# A nanobody against a DUF4262 domain-containing protein

The target is a DUF4262 domain-containing protein from Methylobacteriaceae, and the sequence shown may be a single domain of it. The binder is a nanobody (VHH) of 120 residues. All structures and binding outcomes here are computed predictions, not measurements.

Target sequence: MADRLRREHDNAQRPIGIRSFENEDGRWAHTVGLIDHGMPELMVTGLDRDTGVAVLRKATQDIIDRSGAVDGDVSDRIADRSVMFRALPLERAGRYAMEAANRAPSQFHALQVVWPDGEGHFPWMPGCDPDVARAQAVIADLDPPSAGYAPRPF

Starting nanobody: QVQLQESGGGLVQAGGSLRLSCAASGSNISSYRMGWYRQAPGKEREFVAGISSSGSTNYADSVKGRFTISRDNDTVYLQMNSLKPEDTAVYYCAAKERLKSLGFFYLIYWGQGTQVTVSS

The two are predicted to dock like this:
């Protein structure tokens, strides 16, 4: 196991935290401090606080183990379904992850951890459960990823 | 927080048996669904056997009748009988935590894996 970053709060010099929000703009969580390791911050939407924190903890460990992630990358290490990292437009990322953006304004960028419906469909795919798509409306107007990836359960 | 440690792998002749163990730790581990997966060189990781918190089991067709999964609270076992060279793989213990807010969605935790080699 990658003991040096096993616990996101116990990073030797540059700790990684998670912030969670629930208000009239929705429900979301984001990391603060991944950018100090040369990696994007992560965001997740549409989940209750405990679930969102759990997803981000696992996603954080995953991108540390793989030394980063880019738009369209898939993880099978977080859940029994593939999740996808999707790049957020900078203005949108800064609005939701304001603390992270303010800490590192010239380096800040973020990926949303996008989770699929019960059939493995992501919000941009035909047949995705409308509730799942609405819960992740932040990415609703992004183009589909270029590759024809189809997520599958484990 | 969930940690899984496999043991019991090794070299065995075709037709032989091995018993794998997976020691699991973490809060609420007894409520998790547990399982075994395997990955042969150059192949994707595949499901082998699973066991629910209530003891219900399921198996891949390729191992049905030869492998038996069992558990006590925090330890999961895979008894492998009538082993074939095709069973050669790294075997991984997995634990699945059901998310209350997404009932169809499980967080998954993996062990480090244990090598099983079946010689002809």
């Amino acid at each position: 196991m990658a003991d040096r970053l096993r616990r996101e709060h116990d990073n030797a010099q540059r700790p990684i935290g998670i912030r969670s929000f629930e208000n009239e703009d929705g429900r979301w969580a984001h990391t603060v401090g991944l950018i100090d390791h040369g990696m994007p911050e992560l965001m997740v939407t549409g989940l209750d606080r405990d679930t969102g924190v759990a997803v981000l903890r696992k996603a954080t460990q995953d991108i540390i183990d793989r030394s980063g992630a880019v738009d369209g990358d898939v993880s099978d290490r977080i859940a029994d379904r593939s999740v996808m990292f999707r790049a957020l437009p900078l203005e949108r990322a800064g609005r939701y992850a304001m603390e992270a953006a303010n800490r590192a304004p010239s380096q800040f960028h973020a990926l949303q951890v996008v989770w699929p419906d019960g059939e493995g469909h992501f919000p941009w795919m035909p047949g995705c459960d409308p509730d799942v798509a609405r819960a992740q409306a932040v990415i609703a107007d992004l183009d589909p990823p270029s590759a024809g990836y189809a997520p599958r359960p484990f | 927080q969930v940690q899984l440690q496999e043991s019991g792998g090794g070299l065995v002749q075709a037709g032989g048996s091995l018993r794998l163990s997976c020691a699991a730790s973490g809060s609420n581990i007894s409520s998790y669904r547990m399982g075994w997966y395997r990955q042969a060189p150059g192949k994707e990781r595949e499901f082998v056997a699973g066991i629910s918190s209530s003891g219900s089991t399921n198996y891949a067709d390729s191992v049905k009748g030869r492998f038996t999964i069992s558990r006590d609270n925090d330890t999961v076992y895979l008894q492998m009988n009538s082993l074939k060279p095709e069973d050669t793989a790294v075997y991984y213990c997995a634990a699945k935590e059901r998310l209350k807010s997404l009932g169809f969605f499980y967080l998954i935790y993996w062990g480090q894996g244990t090598q099983v080699t079946v010689s002809s």

Numbering runs sequentially along each chain and follows no antibody scheme. The site on the target consists mostly of loops, including L47 and D48, the stretch from D76 to R81, the stretch from W115 to G118, and the C-terminal R152 and F154. A helix adds T51, A54, V55 and K58.

The starting nanobody meets this surface mainly through CDR3, whose Y106 and I108 form backbone-to-backbone hydrogen bonds with target D80 and I78. From the framework, E44 makes a salt bridge with target R152 and W110 rests on target R77. Each variant is made from the best design so far, the incumbent, and compared with it. All replacements are in the binder.

## 1. L99→Q

In mutant L99→Q, predicted target binding is enhanced. The CDR3 leucine only rests against T51 of the target helix, whereas glutamine keeps that contact and adds a hydrogen bond. An amide plausibly suits the threonine hydroxyl better than a hydrocarbon does. Nearby, binder S101 gives up its own bond to T51, and binder F105 exchanges target P116 for T51 and V55. This variant becomes the incumbent.

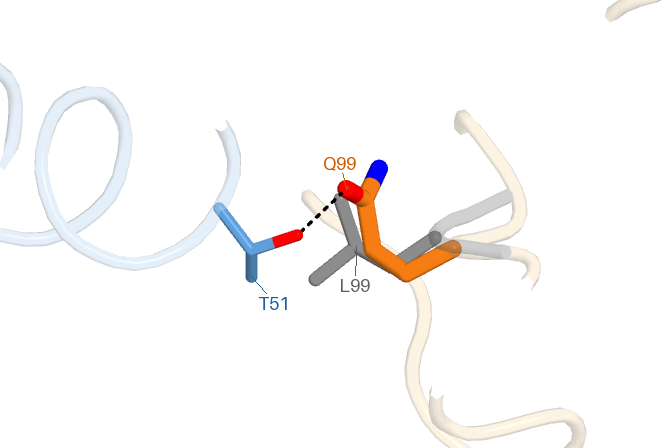
L99→Q beside target T51, with the old side chain gray, the new one orange and the target blue. Dashes in these pictures mark polar contacts in a single prediction; only those that persist from model to model count as bonds in the text.

## 2. F105→L

Taken on its own, F105→L appears to favor binding in the prediction. The CDR3 phenylalanine lies against target T51, V55, A79 and W115, while leucine keeps W115 and turns to R81 and P116. Elsewhere, binder K96 gains a salt bridge with target D80 and binder Y37 bonds to the backbone of target F154, although binder F104 draws away from target D117 and G118. The smaller side chain may let the loop seat more comfortably. The replacement is carried forward.

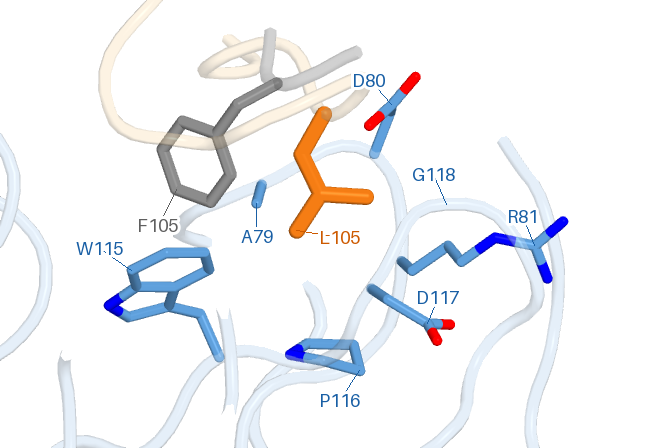
F105→L with target A79 to R81 and W115 to G118.

## 3. S31→T and F104→G

Against the incumbent, S31→T with F104→G is predicted to make the nanobody a better binder. Position 31, in CDR1, has no lasting target contact as either residue. In CDR3, F104 by now only grazes target G118, and glycine makes no steady contact. The backbone of binder R45 gains a hydrogen bond to target R152, while binder Y37 loses its bond to target F154.

Removing an underused ring may free the loop, but the contacts do not establish this, and neither replacement can be credited separately. Both pass into the incumbent.

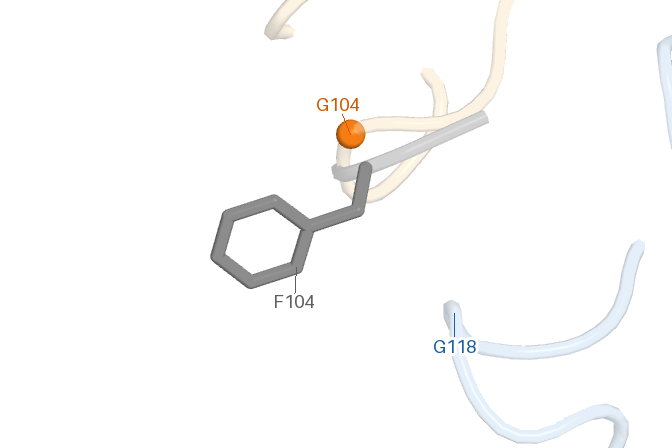
F104→G near target G118.

## 4. S101→N and I108→Y

The predicted affinity class for S101→N with I108→Y is severely compromised. Binder S101 sits against target L47 and hydrogen-bonds to D48, but asparagine only brushes them. Tyrosine at 108 retains the backbone bonds to target K58 and I78, yet leaves F154 and spreads onto R77. Binder K96 also loses its salt bridge with target D80. Either enlarged side chain could be responsible, and neither is kept.

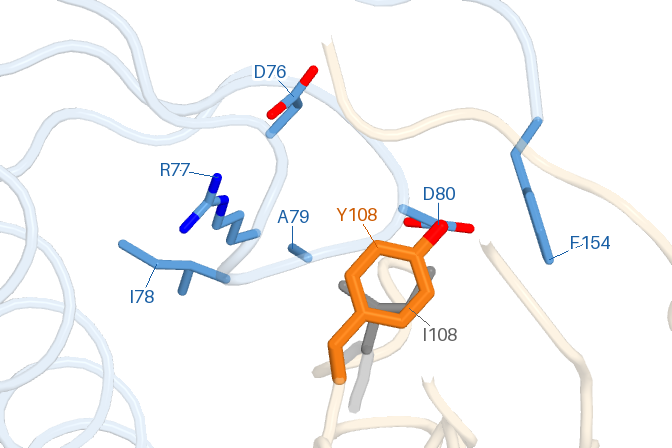
I108→Y with target D76 to D80 and F154.

## 5. S101→K and L105→T

In the double mutant S101→K and L105→T, modelled binding is greatly diminished. Lysine forfeits the serine's hydrogen bond to target D48 and, despite its opposite charge, forms no salt bridge there. Threonine, shorter and more polar than leucine, holds target R81 but loses P116. The nanobody shifts on the site, and its Q99 parts from target T51. The two effects cannot be separated, and the incumbent stands.

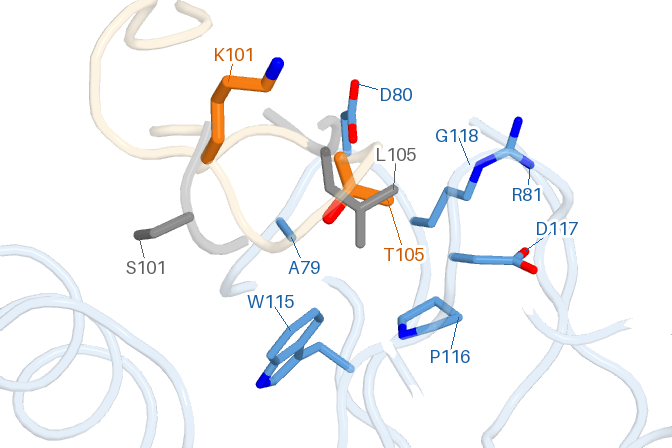
L105→T and S101→K with target A79 to R81 and W115 to G118.

## 6. S54→G

By itself, S54→G appears binding-neutral in the model. This CDR2 position has no steady contact with the target before or after, which probably explains why the hydroxyl is dispensable. The incumbent keeps its serine.

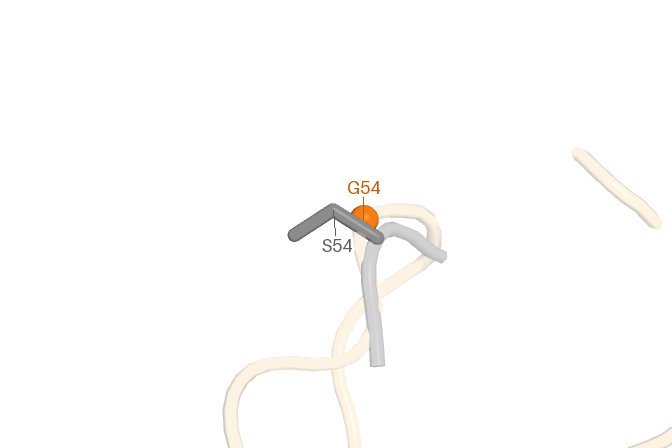
S54→G, with no target residue near enough to be drawn.

## 7. G103→I

Relative to the incumbent, G103→I is predicted to leave binding about unchanged. The CDR3 glycine lies at the edge of contact with target W115, G118 and V132, and isoleucine settles against W115, D131 and V132. The backbone bond from binder R45 to target R152 is lost. The added packing brings no evident net benefit, perhaps because gain and loss offset each other, and it is not adopted.

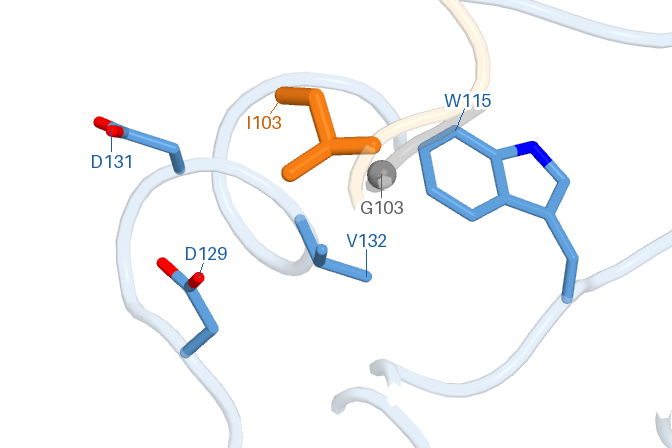
G103→I with target W115, D129, D131 and V132.

## 8. L102→S

For L102→S, computed affinity is heavily compromised. The leucine lies against target L47 and W115, a hydrophobic pair well matched to an aliphatic side chain, while the small, polar serine scarcely reaches W115. Binder K96 also loses its salt bridge with target D80 and its bond to the backbone of target F154. The leucine therefore seems to anchor CDR3 beyond its immediate neighborhood, and it stays.

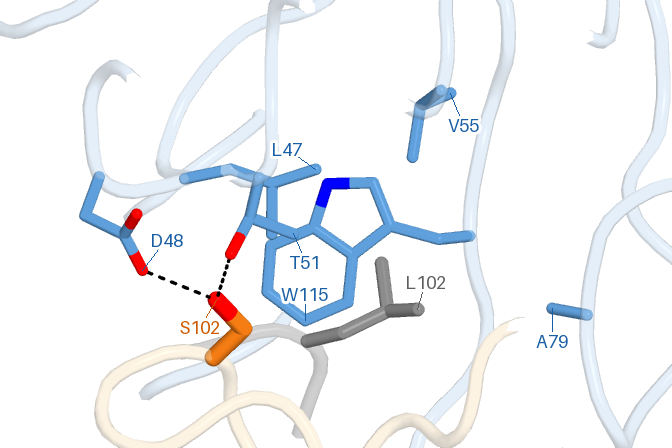
L102→S with target L47, D48, T51, V55, A79 and W115.

## 9. L107→I

Mutant L107→I shows sharply diminished binding in the prediction. Local contacts do not explain this, since isoleucine keeps the leucine's contact with target K58 and adds A54. Farther off, binder K96 separates from target D80, and binder R45 loses its bond to target R152 and approaches the like-charged target R77. Isoleucine branches at the β-carbon, next to the backbone, and may disturb the paired segment between binder Y106 and I108. Leucine is retained.

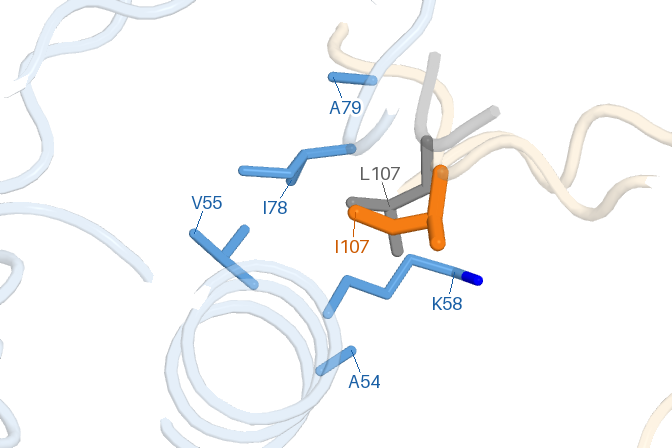
L107→I with target A54, V55, K58, I78 and A79.

## 10. I108→R and Y109→F

Taken together, I108→R and Y109→F are predicted to disfavor binding strongly. In the incumbent, I108 fits against target A79, D80 and F154, and Y109 lies along target K58. The variant cannot be placed reliably on the target, so its contacts are unknown. A long, charged arginine in a partly nonpolar space is a more drastic change than the loss of a hydroxyl, but blaming it remains an inference. Both replacements are dropped.

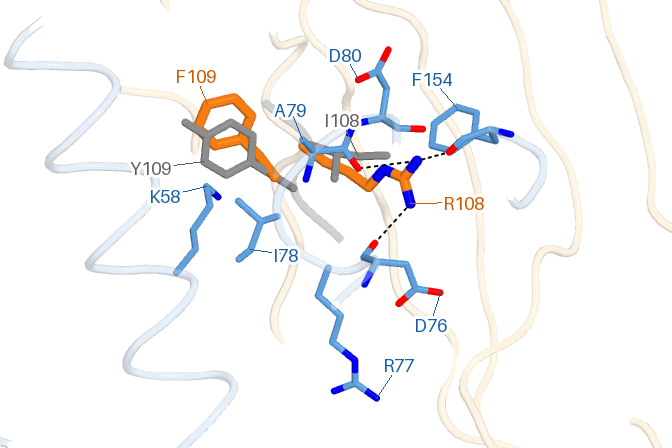
I108→R and Y109→F with target K58, D76 to D80 and F154.

## 11. L107→V

Against the incumbent, L107→V is expected to give a much poorer binder. Leucine rests on target K58, whereas the valine variant yields no trustworthy arrangement of the complex. Valine shares isoleucine's β-branch and is shorter still. Together the two variants suggest that this position needs the shape of leucine, and that hydrophobicity alone is insufficient. The incumbent is unchanged.

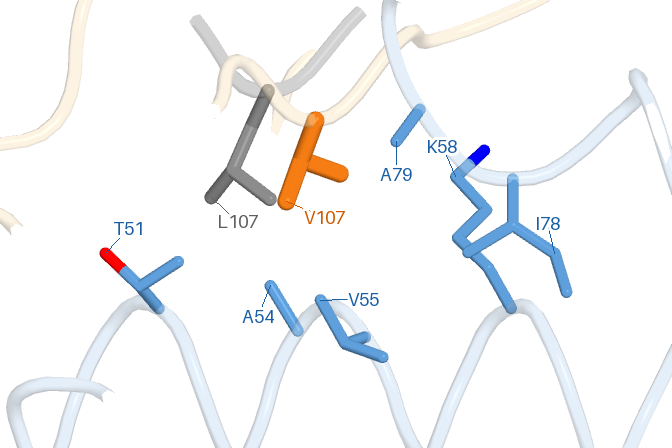
L107→V with target T51, A54, V55, K58, I78 and A79.

## 12. Q99→R and I108→F

The modelled affinity class for Q99→R with I108→F is compromised. Arginine preserves the packing and hydrogen bond at target T51. Phenylalanine keeps the isoleucine's contacts and extends its packing to target R77 and I78. However, binder K96 loses target D80, and binder R45 moves near target R77. The same changes accompany tyrosine at 108, which hints that a ring there unsettles its neighbors, though no variant isolates the effect. Neither replacement is kept.

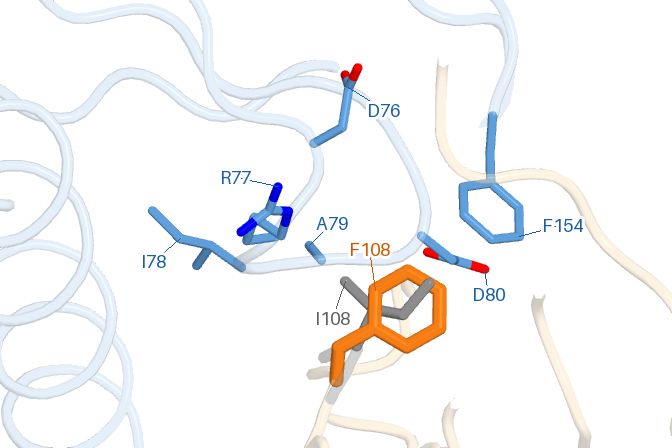
I108→F with target D76 to D80 and F154.

## 13. S101→D

On its own, S101→D appears binding-neutral in the prediction. Aspartate stays against target L47, hydrogen-bonds to the backbone of target D48 and gains a salt bridge with target R27. It also brings its negative charge close to that of D48, and binder R45 loses its bond to target R152. Attraction and repulsion plausibly cancel. Serine remains in the incumbent.

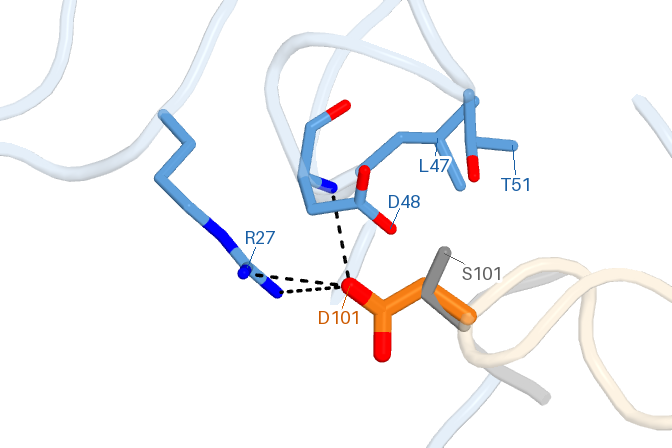
S101→D with target R27, L47, D48 and T51.

## 14. L105→M

In mutant L105→M, computed target binding is greatly diminished. Methionine keeps the leucine's contacts with target R81 and P116 and adds W115, so the local packing does not account for the loss. At a distance, binder E44 and R45 lose their links to target R152, and binder K96 no longer rests on target D80. Methionine and phenylalanine both reach farther than leucine and may alter how the nanobody sits. The variant is set aside.

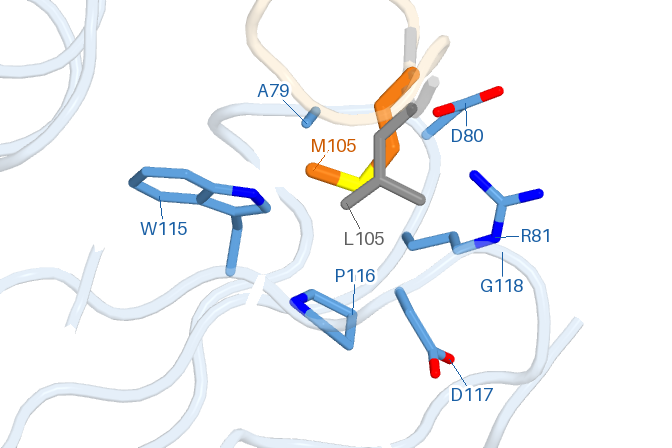
L105→M with target A79 to R81 and W115 to G118.

## 15. Y106→V and Y109→L

Compared with the incumbent, Y106→V with Y109→L is predicted to make a far poorer binder. Valine keeps the backbone pairing and packing with target D80, but a further hydrogen bond from its backbone to that residue disappears. Leucine at 109 hardly meets target K58, where tyrosine offers a broad surface. Binder Y37 and K96 also lose their packing on target F154 and D80, respectively. Either ring may matter, and both tyrosines stay.

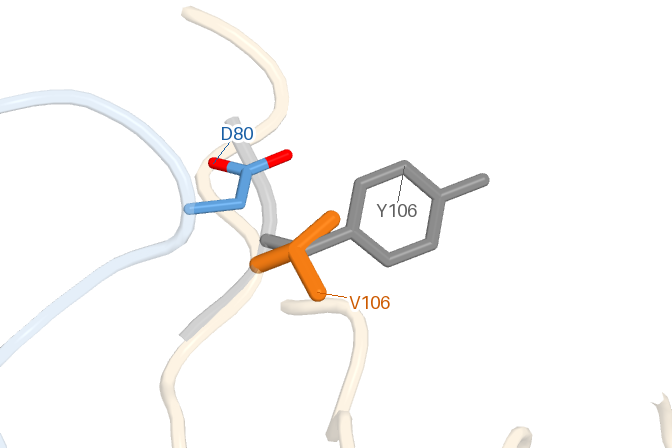
Y106→V beside target D80.

## 16. Y106→L

Predicted affinity for Y106→L is severely compromised. Leucine makes the same kinds of contact with target D80 as tyrosine, yet the nanobody shifts position. Binder K96 loses its salt bridge with target D80 and its bond to target F154, while the backbones of binder G103 and G104 bond to target R81. The tyrosine side chain may help hold the loop in place, a reading that also fits the valine variant. The replacement is not adopted.

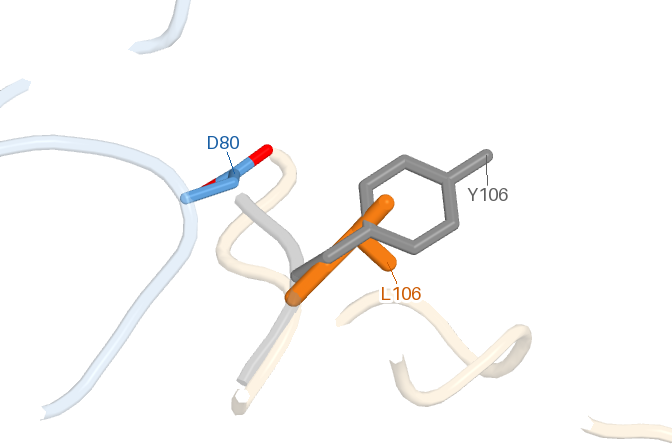
Y106→L beside target D80.

## The resulting design and the target's preferences

The best design overall is variant 3, which carries S31→T, L99→Q, F104→G and F105→L. It is predicted to bind far better than the starting nanobody, and its interface is modelled with confidence.

Final nanobody: QVQLQESGGGLVQAGGSLRLSCAASGSNISTYRMGWYRQAPGKEREFVAGISSSGSTNYADSVKGRFTISRDNDTVYLQMNSLKPEDTAVYYCAAKERQKSLGGLYLIYWGQGTQVTVSS

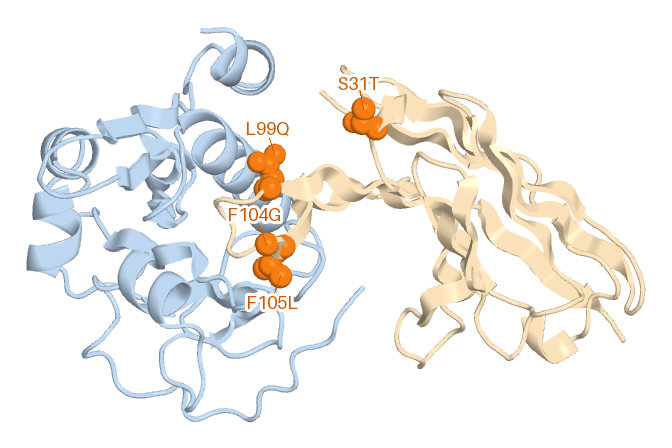
The whole final complex, with the target pale blue, the binder pale orange and the side chains that differ from the start as orange spheres.

The predictions favor a CDR3 that pairs its backbone with target I78 and D80 and surrounds that pairing with closely fitted side chains. These are leucine at 102 against target L47 and W115, leucine at 105 against R81 and P116, tyrosine at 106 over D80, and leucine at 107 against K58. Binder I108 and Y109 also seem worth keeping, although the evidence comes only from paired replacements.

Among polar contacts, the predictions favor glutamine at 99 facing target T51, and accept serine or aspartate at 101 beside target D48. Contact between binder K96 and target D80 weakens in many of the poorer variants and appears worth protecting. The framework adds contacts with target R77, R152 and F154, though the bond from binder R45 to R152 can disappear with little predicted cost.

Binder positions 54 and 103 tolerate the replacements tried, and 104 needs no ring. The changes to avoid, on these predictions, are a small polar residue at 102, a longer or bulkier one at 105, an aliphatic one at 106 and a β-branched one at 107. Less certainly, they also disfavor a ring or an arginine at 108.